Mutating an antibody Fv against SinR

The starting design is an antibody Fv: VH: QVQLVQSGAEVKKPGASVKVSCKAFGYTFTKYSIHWVRQAPGQGLEWVGWIIIRRGKTNYAQKFQGRVTMTRDTSISTAYMELSRLRSDDTAVYYCARDTTTFGAWDIWGQGTMVTVSS VL: DIQMTQSPSSVSASVGDRVTIACRASESIEDFFNWYQQRPGKAPQLLIYAASTLQSGVPSRFSGSGSGTDFTLTINSLQPEDFATYYCQQRFGYPLTFGGGTKLEIK

Its target is the HTH-type transcriptional regulator SinR from Bacteroidota: MLNFAFMDIKIKFGQKVKELRLEKGLSQEAFAHLAELDRTYISSIEKGDRNVSITVIEKIATALDIEITKLFEWKKE

Computed backbone of the complex, before any changes:
Amino acid sequence: MLNFAFMDIKIKFGQKVKELRLEKGLSQEAFAHLAELDRTYISSIEKGDRNVSITVIEKIATALDIEITKLFEWKKE
Amino acid sequence: QVQLVQSGAEVKKPGASVKVSCKAFGYTFTKYSIHWVRQAPGQGLEWVGWIIIRRGKTNYAQKFQGRVTMTRDTSISTAYMELSRLRSDDTAVYYCARDTTTFGAWDIWGQGTMVTVSS
Amino acid sequence: DIQMTQSPSSVSASVGDRVTIACRASESIEDFFNWYQQRPGKAPQLLIYAASTLQSGVPSRFSGSGSGTDFTLTINSLQPEDFATYYCQQRFGYPLTFGGGTKLEIK
């Protein structure tokens, strides 16, 4: 596995989504409800299996009650 | 000190509405969510719904959908819960509680507001 | 809706006793589960979140365990201030739901 700096952008995004969701104490089921998305779609996003649209990114930020930019604050190794 | 202070007890007739206030002190009101929970006399706790203060987005238990409205006024750090078409089984103490941004813990609760519905 | 079933509904115990309270969810809720304490005439207070993590300021005589469907609150060496009603809560899905409560009384 490559270090975080060289990982696929979808994997970086999915890991950040999962991190922020868990900080809010949300299950994937609760988070999907708030985001108005399917639970399996949320699981796929967090695994890095989805290339999400800007509209989906907005739904995620709204459900987490954060600024969209927080979803892209990724740390390097 | 961080606290939530609720409005005083209310006595209402069936069919009326009640609006309970919950004023926040000692923290940045817009950073957190507020849950509303009720407790009928001698009974357990029942979740009514919540509001995300910053965005004003609400989520209500299905049982209350169509009868409850949760709002806030960020200029005075106050959340509100309005329950309409009251009936005797709405008699309860209504609590507001702050949902933390860490692991979804409800760390601060208001003192409760007794709402009595009697004919 | 996810139903939370608490047992027992009440228990009598003495200062210094060890008490265990159980809560069962009608479906898996992973560890999205909290315990609250409510003293008479007071608002509930958070004791434990994420099934086993003590809230800041909660005495170490309280402990929580479990995941999935079966959860336990244990109170070691009961103190006079522990006589209260205890509620479990799930945060896995909406609506959020509580158990029916366990009233802990002085014997």

Binder residues are marked VH or VL and numbered sequentially along each chain; unmarked residues are the target's. CDR-H2 sits against L34, T62 and the acidic D65–E67 loop, CDR-H3 meets the backbone of E23, and VL aromatics cover the stretch from G25 to L34. All structures here are computer models, and their binding effects are predicted, not measured. Each variant is compared with its parent, the best design so far.

1. How does VH I52->R/VH T101->S/VL F92->Y rate as a change to binding? Beneficial, by prediction. VH R52 keeps the contact with D65 and adds hydrogen bonds, impossible for an isoleucine side chain, to the T62 and A63 backbone. VL Y92 gains a backbone bond to A30, while VH S101 stays peripheral. The credit cannot be divided, and this variant becomes the parent.

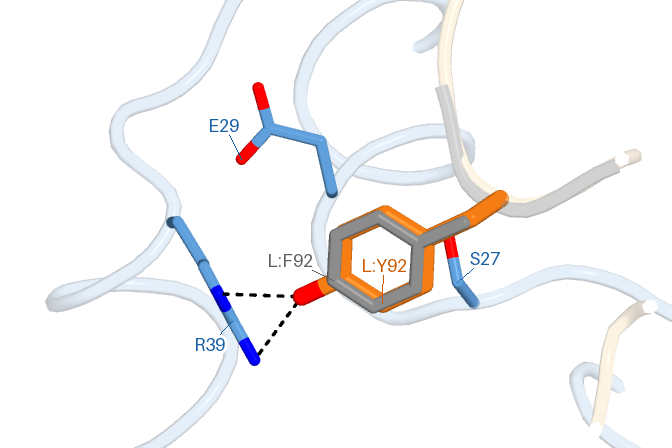
VL F92->Y (old side chain gray, new orange) with target S27, E29 and R39 in blue. The close-ups each come from a single predicted structure, whose polar contacts are dashed; the discussion ignores those that don't recur across predictions.

2. Does VH R52->Y/VH R54->N/VH F103->N help or harm binding? It is predicted to harm it. VH Y52 bonds to A63 but not T62, and neutral VH N54 forfeits the salt bridges to D65 and E67. VH N103 preserves the backbone bond to E23, so the lost arginines are the likelier cause.

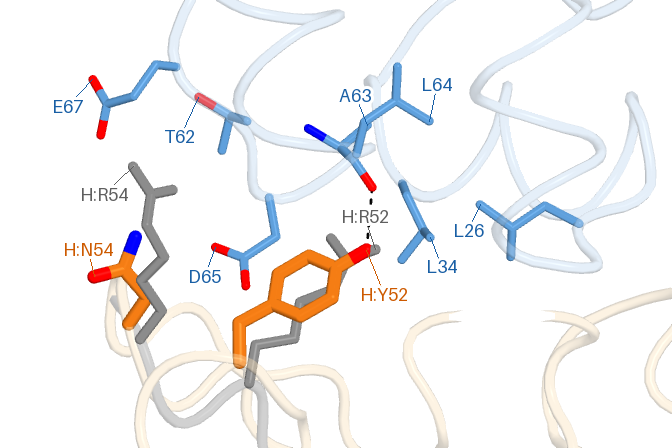
VH R52->Y/VH R54->N with T62, A63, D65 and E67.

3. Will SinR be bound less tightly after VH K57->Y/VL R91->K/VL G93->K? No, more tightly, the model predicts. VH Y57 rests on T62, whereas the parent's lysine had no lasting partner. VL K93 lies against E29, bringing positive charge near an acid, and VL K91 remains marginal. These gains may outweigh VH R55 releasing D65 and I66. All three mutations carry forward.

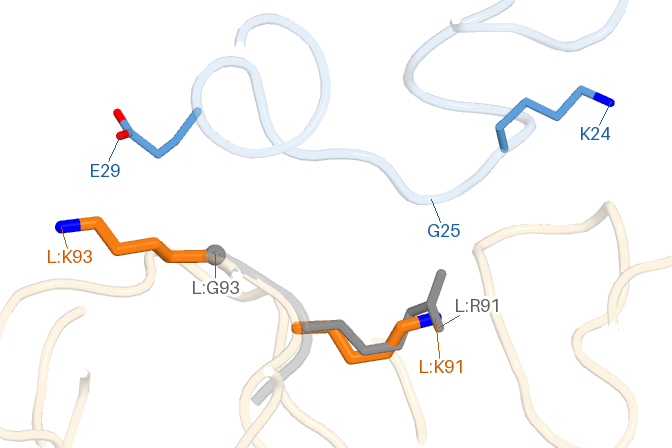
VL R91->K/VL G93->K with K24, G25 and E29.

4. How should VH R54->L/VH T102->N/VL F32->I be rated? Very harmful to predicted binding. No reliable pose emerges, so the new contacts are unknown. Removing both the charge facing D65 and E67 and the ring covering G25–S27 is a plausible cause.

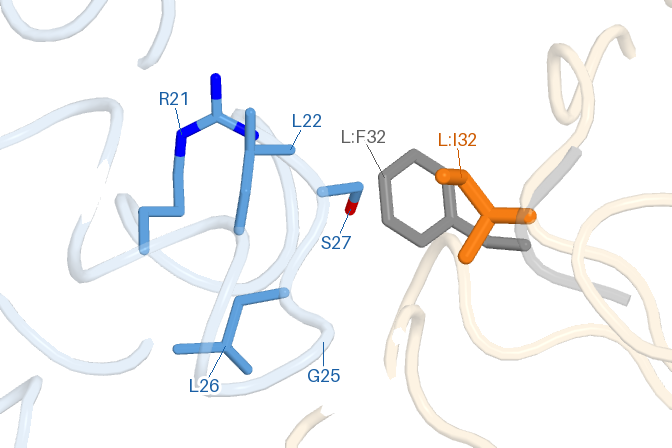
VL F32->I with G25, L26 and S27.

5. Is binding helped or harmed by VH F103->G/VL Y92->N/VL Y94->I? Greatly harmed, in the model. VH G103 loses the E23 backbone bond, VL N92 stops packing against E29, and VL I94 leaves A30. CDR-H2 contacts also rearrange, suggesting that these rings help seat the whole Fv.

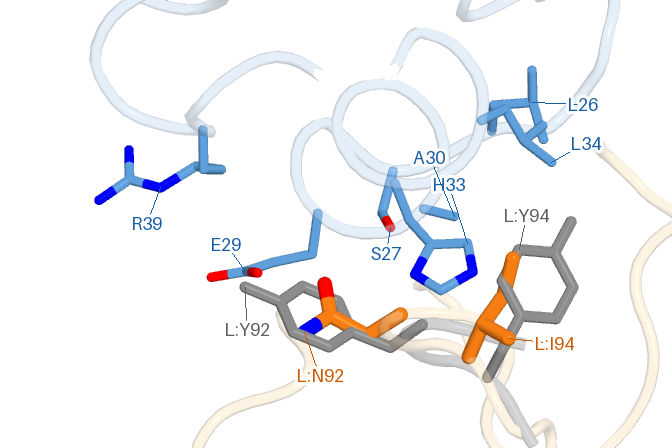
VL Y92->N/VL Y94->I with E29, A30, H33 and L34.

6. Will binding weaken after VH R52->N/VH T102->H/VL Y92->W? Yes, a large drop is predicted. VH N52 bonds to D65 instead of the T62 and A63 backbone. VL W92 retains the tyrosine's contacts and VH H102 still only grazes E23, so the loss of arginine's reach may matter most.

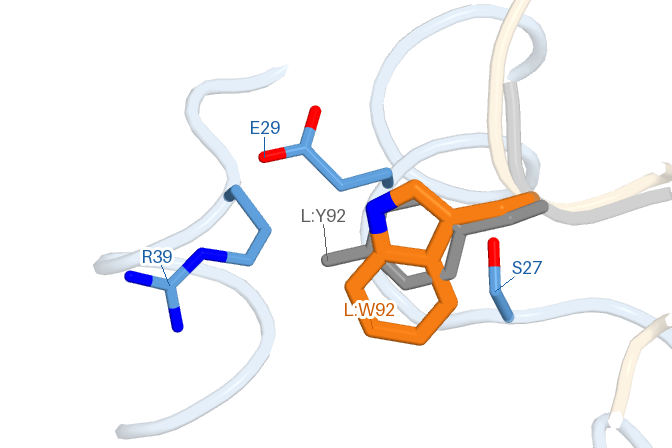
VL Y92->W with S27, E29 and R39.

7. How does VH N59->T rate? Beneficial to computed binding. Asparagine hydrogen-bonds to H33, whereas threonine merely brushes H33 and L34. The contacts do not explain the gain, though that bond appears dispensable. This variant is the new parent.

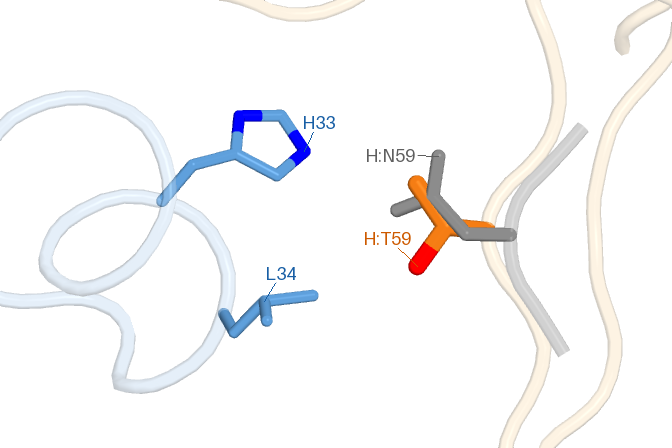
VH N59->T with H33 and L34.

8. Does VH W50->I/VH F103->Y/VL Y94->F help or harm? It harms predicted binding severely. VH I50 loses the broad indole's contact with L34, and VH Y103 loses the E23 backbone bond. VL F94 keeps the tyrosine's partners, which points suspicion toward the VH mutations.

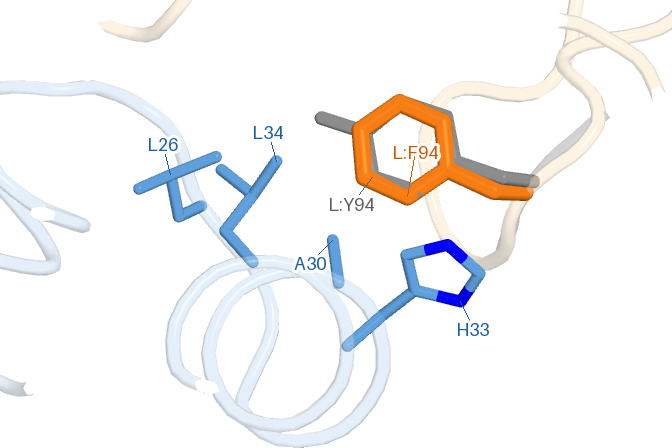
VL Y94->F with A30, H33 and L34.

9. Will SinR be held less tightly after VH R52->M/VH R54->N/VH T59->L? Yes, by prediction. VH M52 trades its hydrogen bonds for contact with L34, VH N54 trades salt bridges for hydrogen bonds to D65, and VH L59 settles against H33. Added nonpolar contact seems a poor substitute for the arginines.

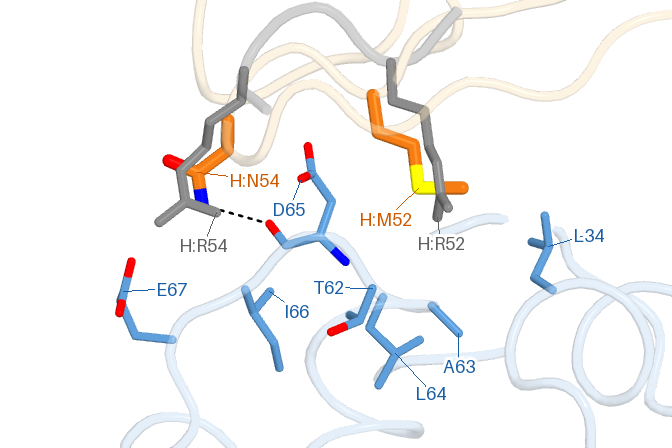
VH R52->M/VH R54->N with L34, T62, A63, D65 and E67.

10. What is the verdict on VH Y57->R/VH S101->F/VL Y92->N? Harmful to modelled binding. Replacing the tyrosines removes packing against T62 and E29, and VH R52 lets go of A63 and D65. New contacts, including VH F101 against K24, apparently do not compensate.

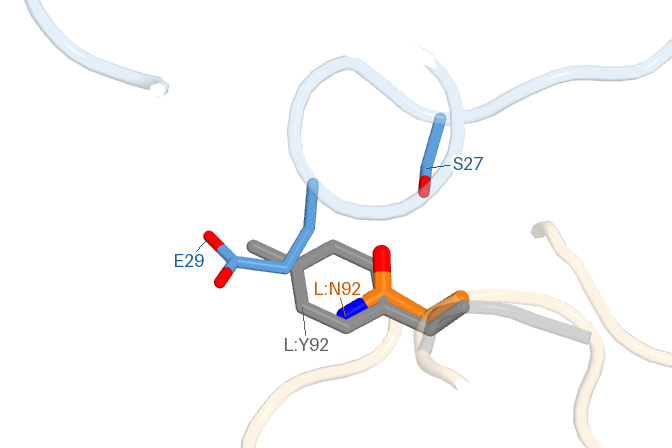
VL Y92->N with S27 and E29.

11. Is VH T59->Q/VH S101->N/VH F103->H a help or a hindrance? A major hindrance to predicted binding. VH Q59 gains a hydrogen bond to H33, VH N101 stays peripheral, and VH H103 keeps the E23 backbone bond. VH R55 exchanges its E67 salt bridge for a bond to T62. These changes hardly explain so large a drop.

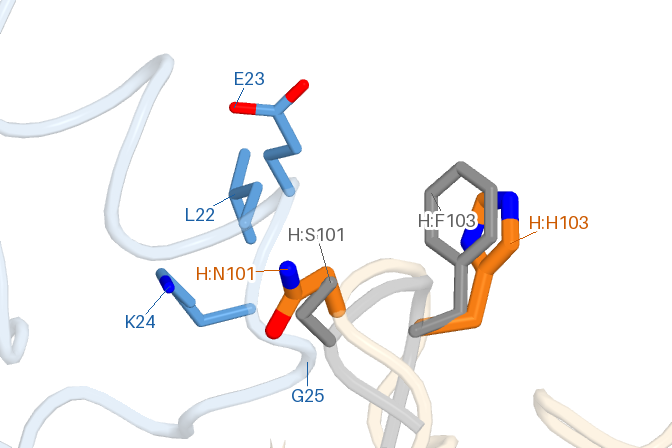
VH S101->N/VH F103->H with L22, E23, K24 and G25.

12. Will binding be looser after VH R54->S/VH G56->P/VH S101->E? Yes, it is expected to be much looser. The Fv adopts a different pose, with VH S54 detached from the acidic loop and VH E101 salt-bridged to R39. VH P56, like the glycine, has no stable partner, although proline might distort CDR-H2.

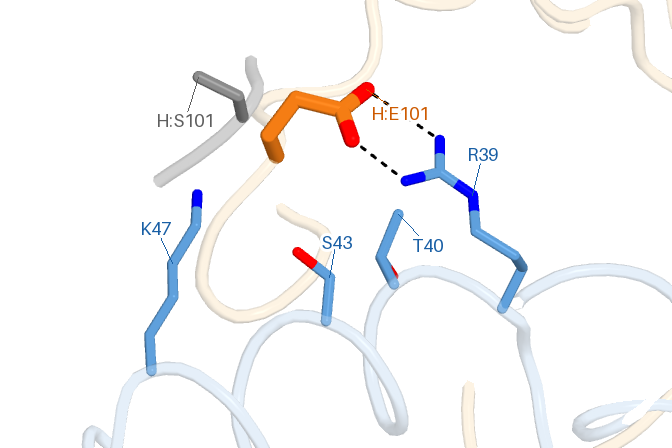
VH S101->E with R39, T40 and S43, the parent overlaid on the new pose.

13. How does VL Y94->T rate? Very harmful, the model predicts. Tyrosine spans A30, H33 and L34, while threonine only skims H33, and VH F103 also loses its E23 bond. As the sole mutation, it implies that this helical face needs a large side chain.

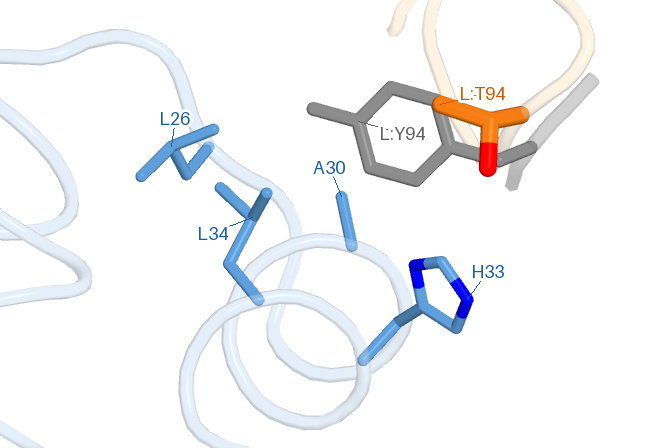
VL Y94->T with A30, H33 and L34.

14. Does VH R54->S/VH F103->Y/VL F32->Y help or harm? It does great harm to computed binding. VL Y32 keeps its packing and adds a bond to the L26 backbone. However, VH S54 offers only a hydrogen bond to D65 in place of salt bridges, and VH Y103 drops the E23 bond. Those losses probably dominate.

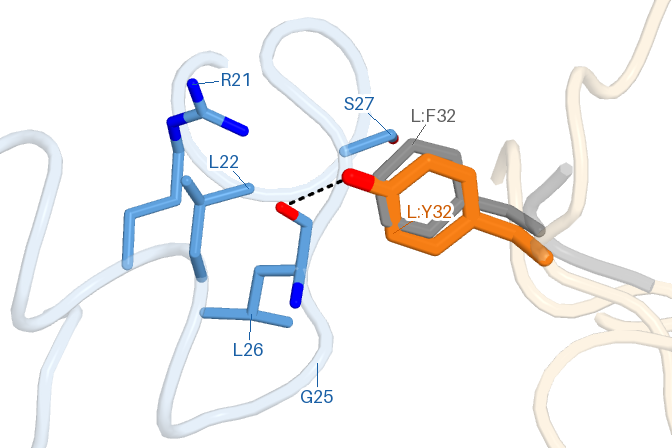
VL F32->Y with G25, L26 and S27.

15. Will SinR be bound less tightly after VH R52->P/VH R54->N/VL I29->V? Yes, in the model. VH P52 cannot donate hydrogen bonds to T62 and A63, and VH N54 lacks charge. New CDR-H2 backbone bonds to D65 seem insufficient in return. VL V29, like the isoleucine, makes no lasting contact.

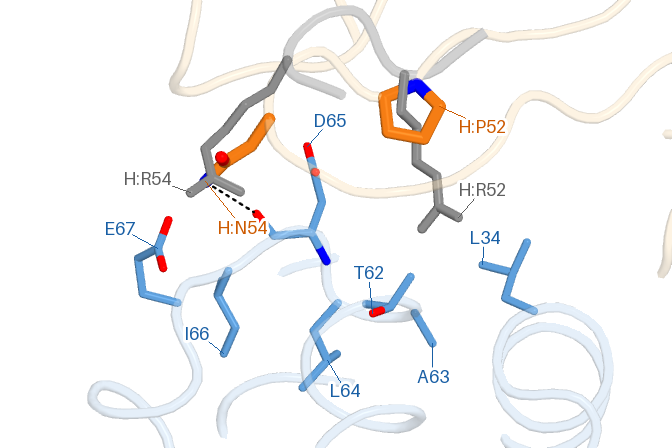
VH R52->P/VH R54->N with T62, A63, D65 and E67.

16. How should VH T59->V/VL K91->V/VL Y94->F be judged? Strongly detrimental to predicted binding. VH V59 leans on H33 and VL V91 stays marginal, but VL F94 gives up A30 and L34. VH R54 and VH R55 also release E67, so the damage may be spread across both chains.

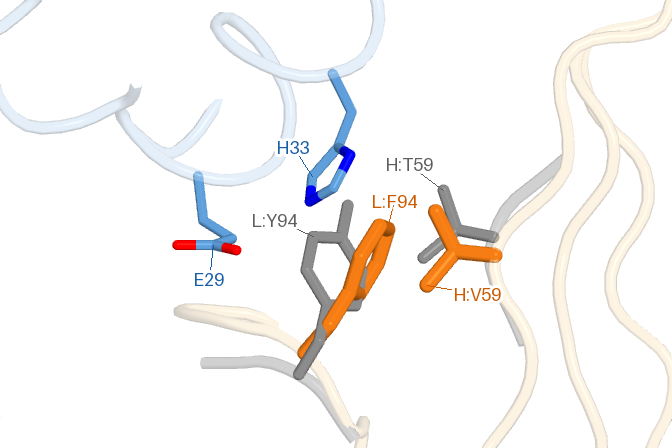
VH T59->V/VL Y94->F with E29 and H33, the parent overlaid on the new pose.

17. Is binding helped or harmed by VH R54->S/VH S101->T/VH G104->I? Harmed, by prediction. VH S54 loses the salt bridges, while VH T101 remains peripheral. CDR-H3 sheds its backbone bonds to E23 and K24, perhaps because isoleucine cannot approach as closely as glycine.

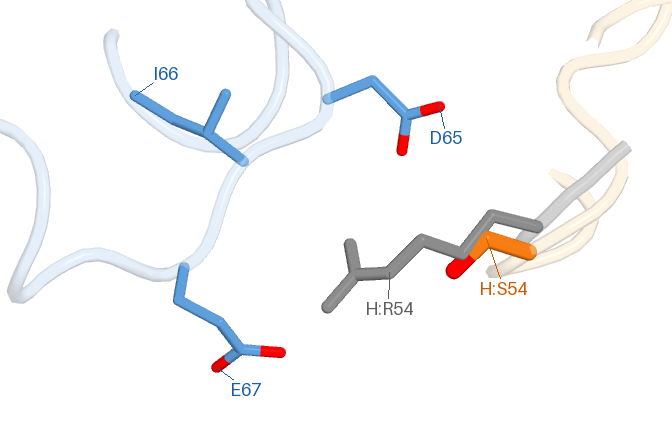
VH R54->S with D65, I66 and E67.

18. Will binding weaken after VH R54->H/VH S101->K/VL F32->M? Yes, sharply, the model predicts. VH H54, shorter and mostly uncharged, forms no salt bridges, VL M32 loses the ring's contact with G25, and VH K101 gains nothing. Either loss could contribute.

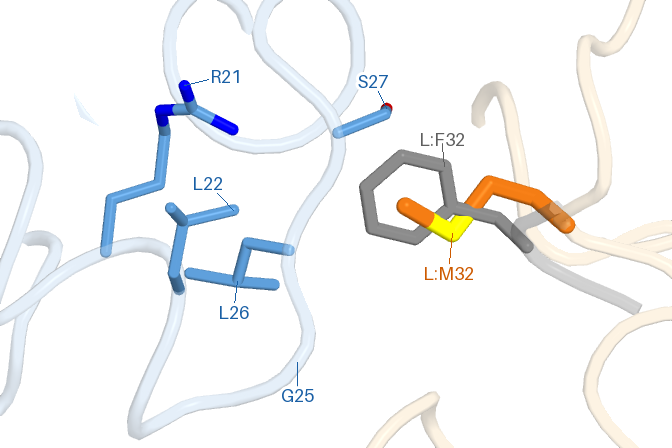
VL F32->M with G25, L26 and S27.

The best design is variant 7, carrying VH I52->R/VH K57->Y/VH N59->T/VH T101->S and VL R91->K/VL F92->Y/VL G93->K. Its predicted binding is far better than the starting design's, with moderate confidence in the modelled interface.

Its sequence is: VH: QVQLVQSGAEVKKPGASVKVSCKAFGYTFTKYSIHWVRQAPGQGLEWVGWIRIRRGYTTYAQKFQGRVTMTRDTSISTAYMELSRLRSDDTAVYYCARDTSTFGAWDIWGQGTMVTVSS VL: DIQMTQSPSSVSASVGDRVTIACRASESIEDFFNWYQQRPGKAPQLLIYAASTLQSGVPSRFSGSGSGTDFTLTINSLQPEDFATYYCQQKYKYPLTFGGGTKLEIK

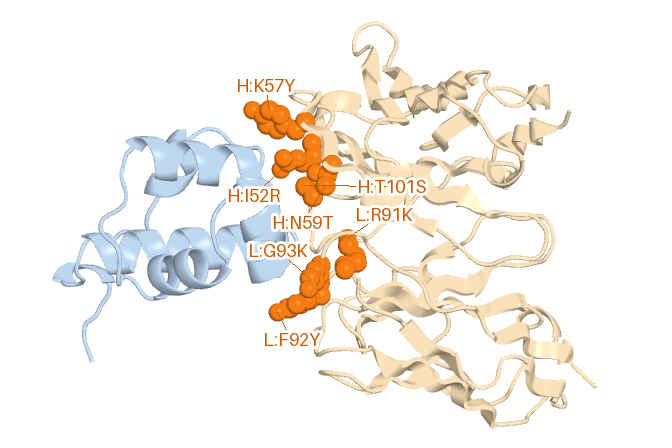
The final complex, with SinR pale blue, the Fv pale orange and side chains that differ from the start as orange spheres.

Against SinR, the predictions favor long, positive side chains near the acidic loop: VH R52 for the T62 and A63 backbone, VH R54 for D65 and E67, and VH R55 for E67. They favor aromatics at VL Y94 over A30, H33 and L34, VL F32 over G25–S27, VL Y92 over S27 and E29, VH W50 on L34 and VH Y57 on T62. VL K93 beside E29, a small VH T59, and backbone bonds from VH F103 and VH G104 to E23 and K24 complete the interface.

Only VH position 59 and VL position 94 are tested alone, so the other preferences are inferred from combinations. The predictions argue against shrinking VL Y94, replacing VH R52 or VH R54, disturbing VH F103 or VH G104, and giving up salt bridges or ring packing for extra hydrogen bonds.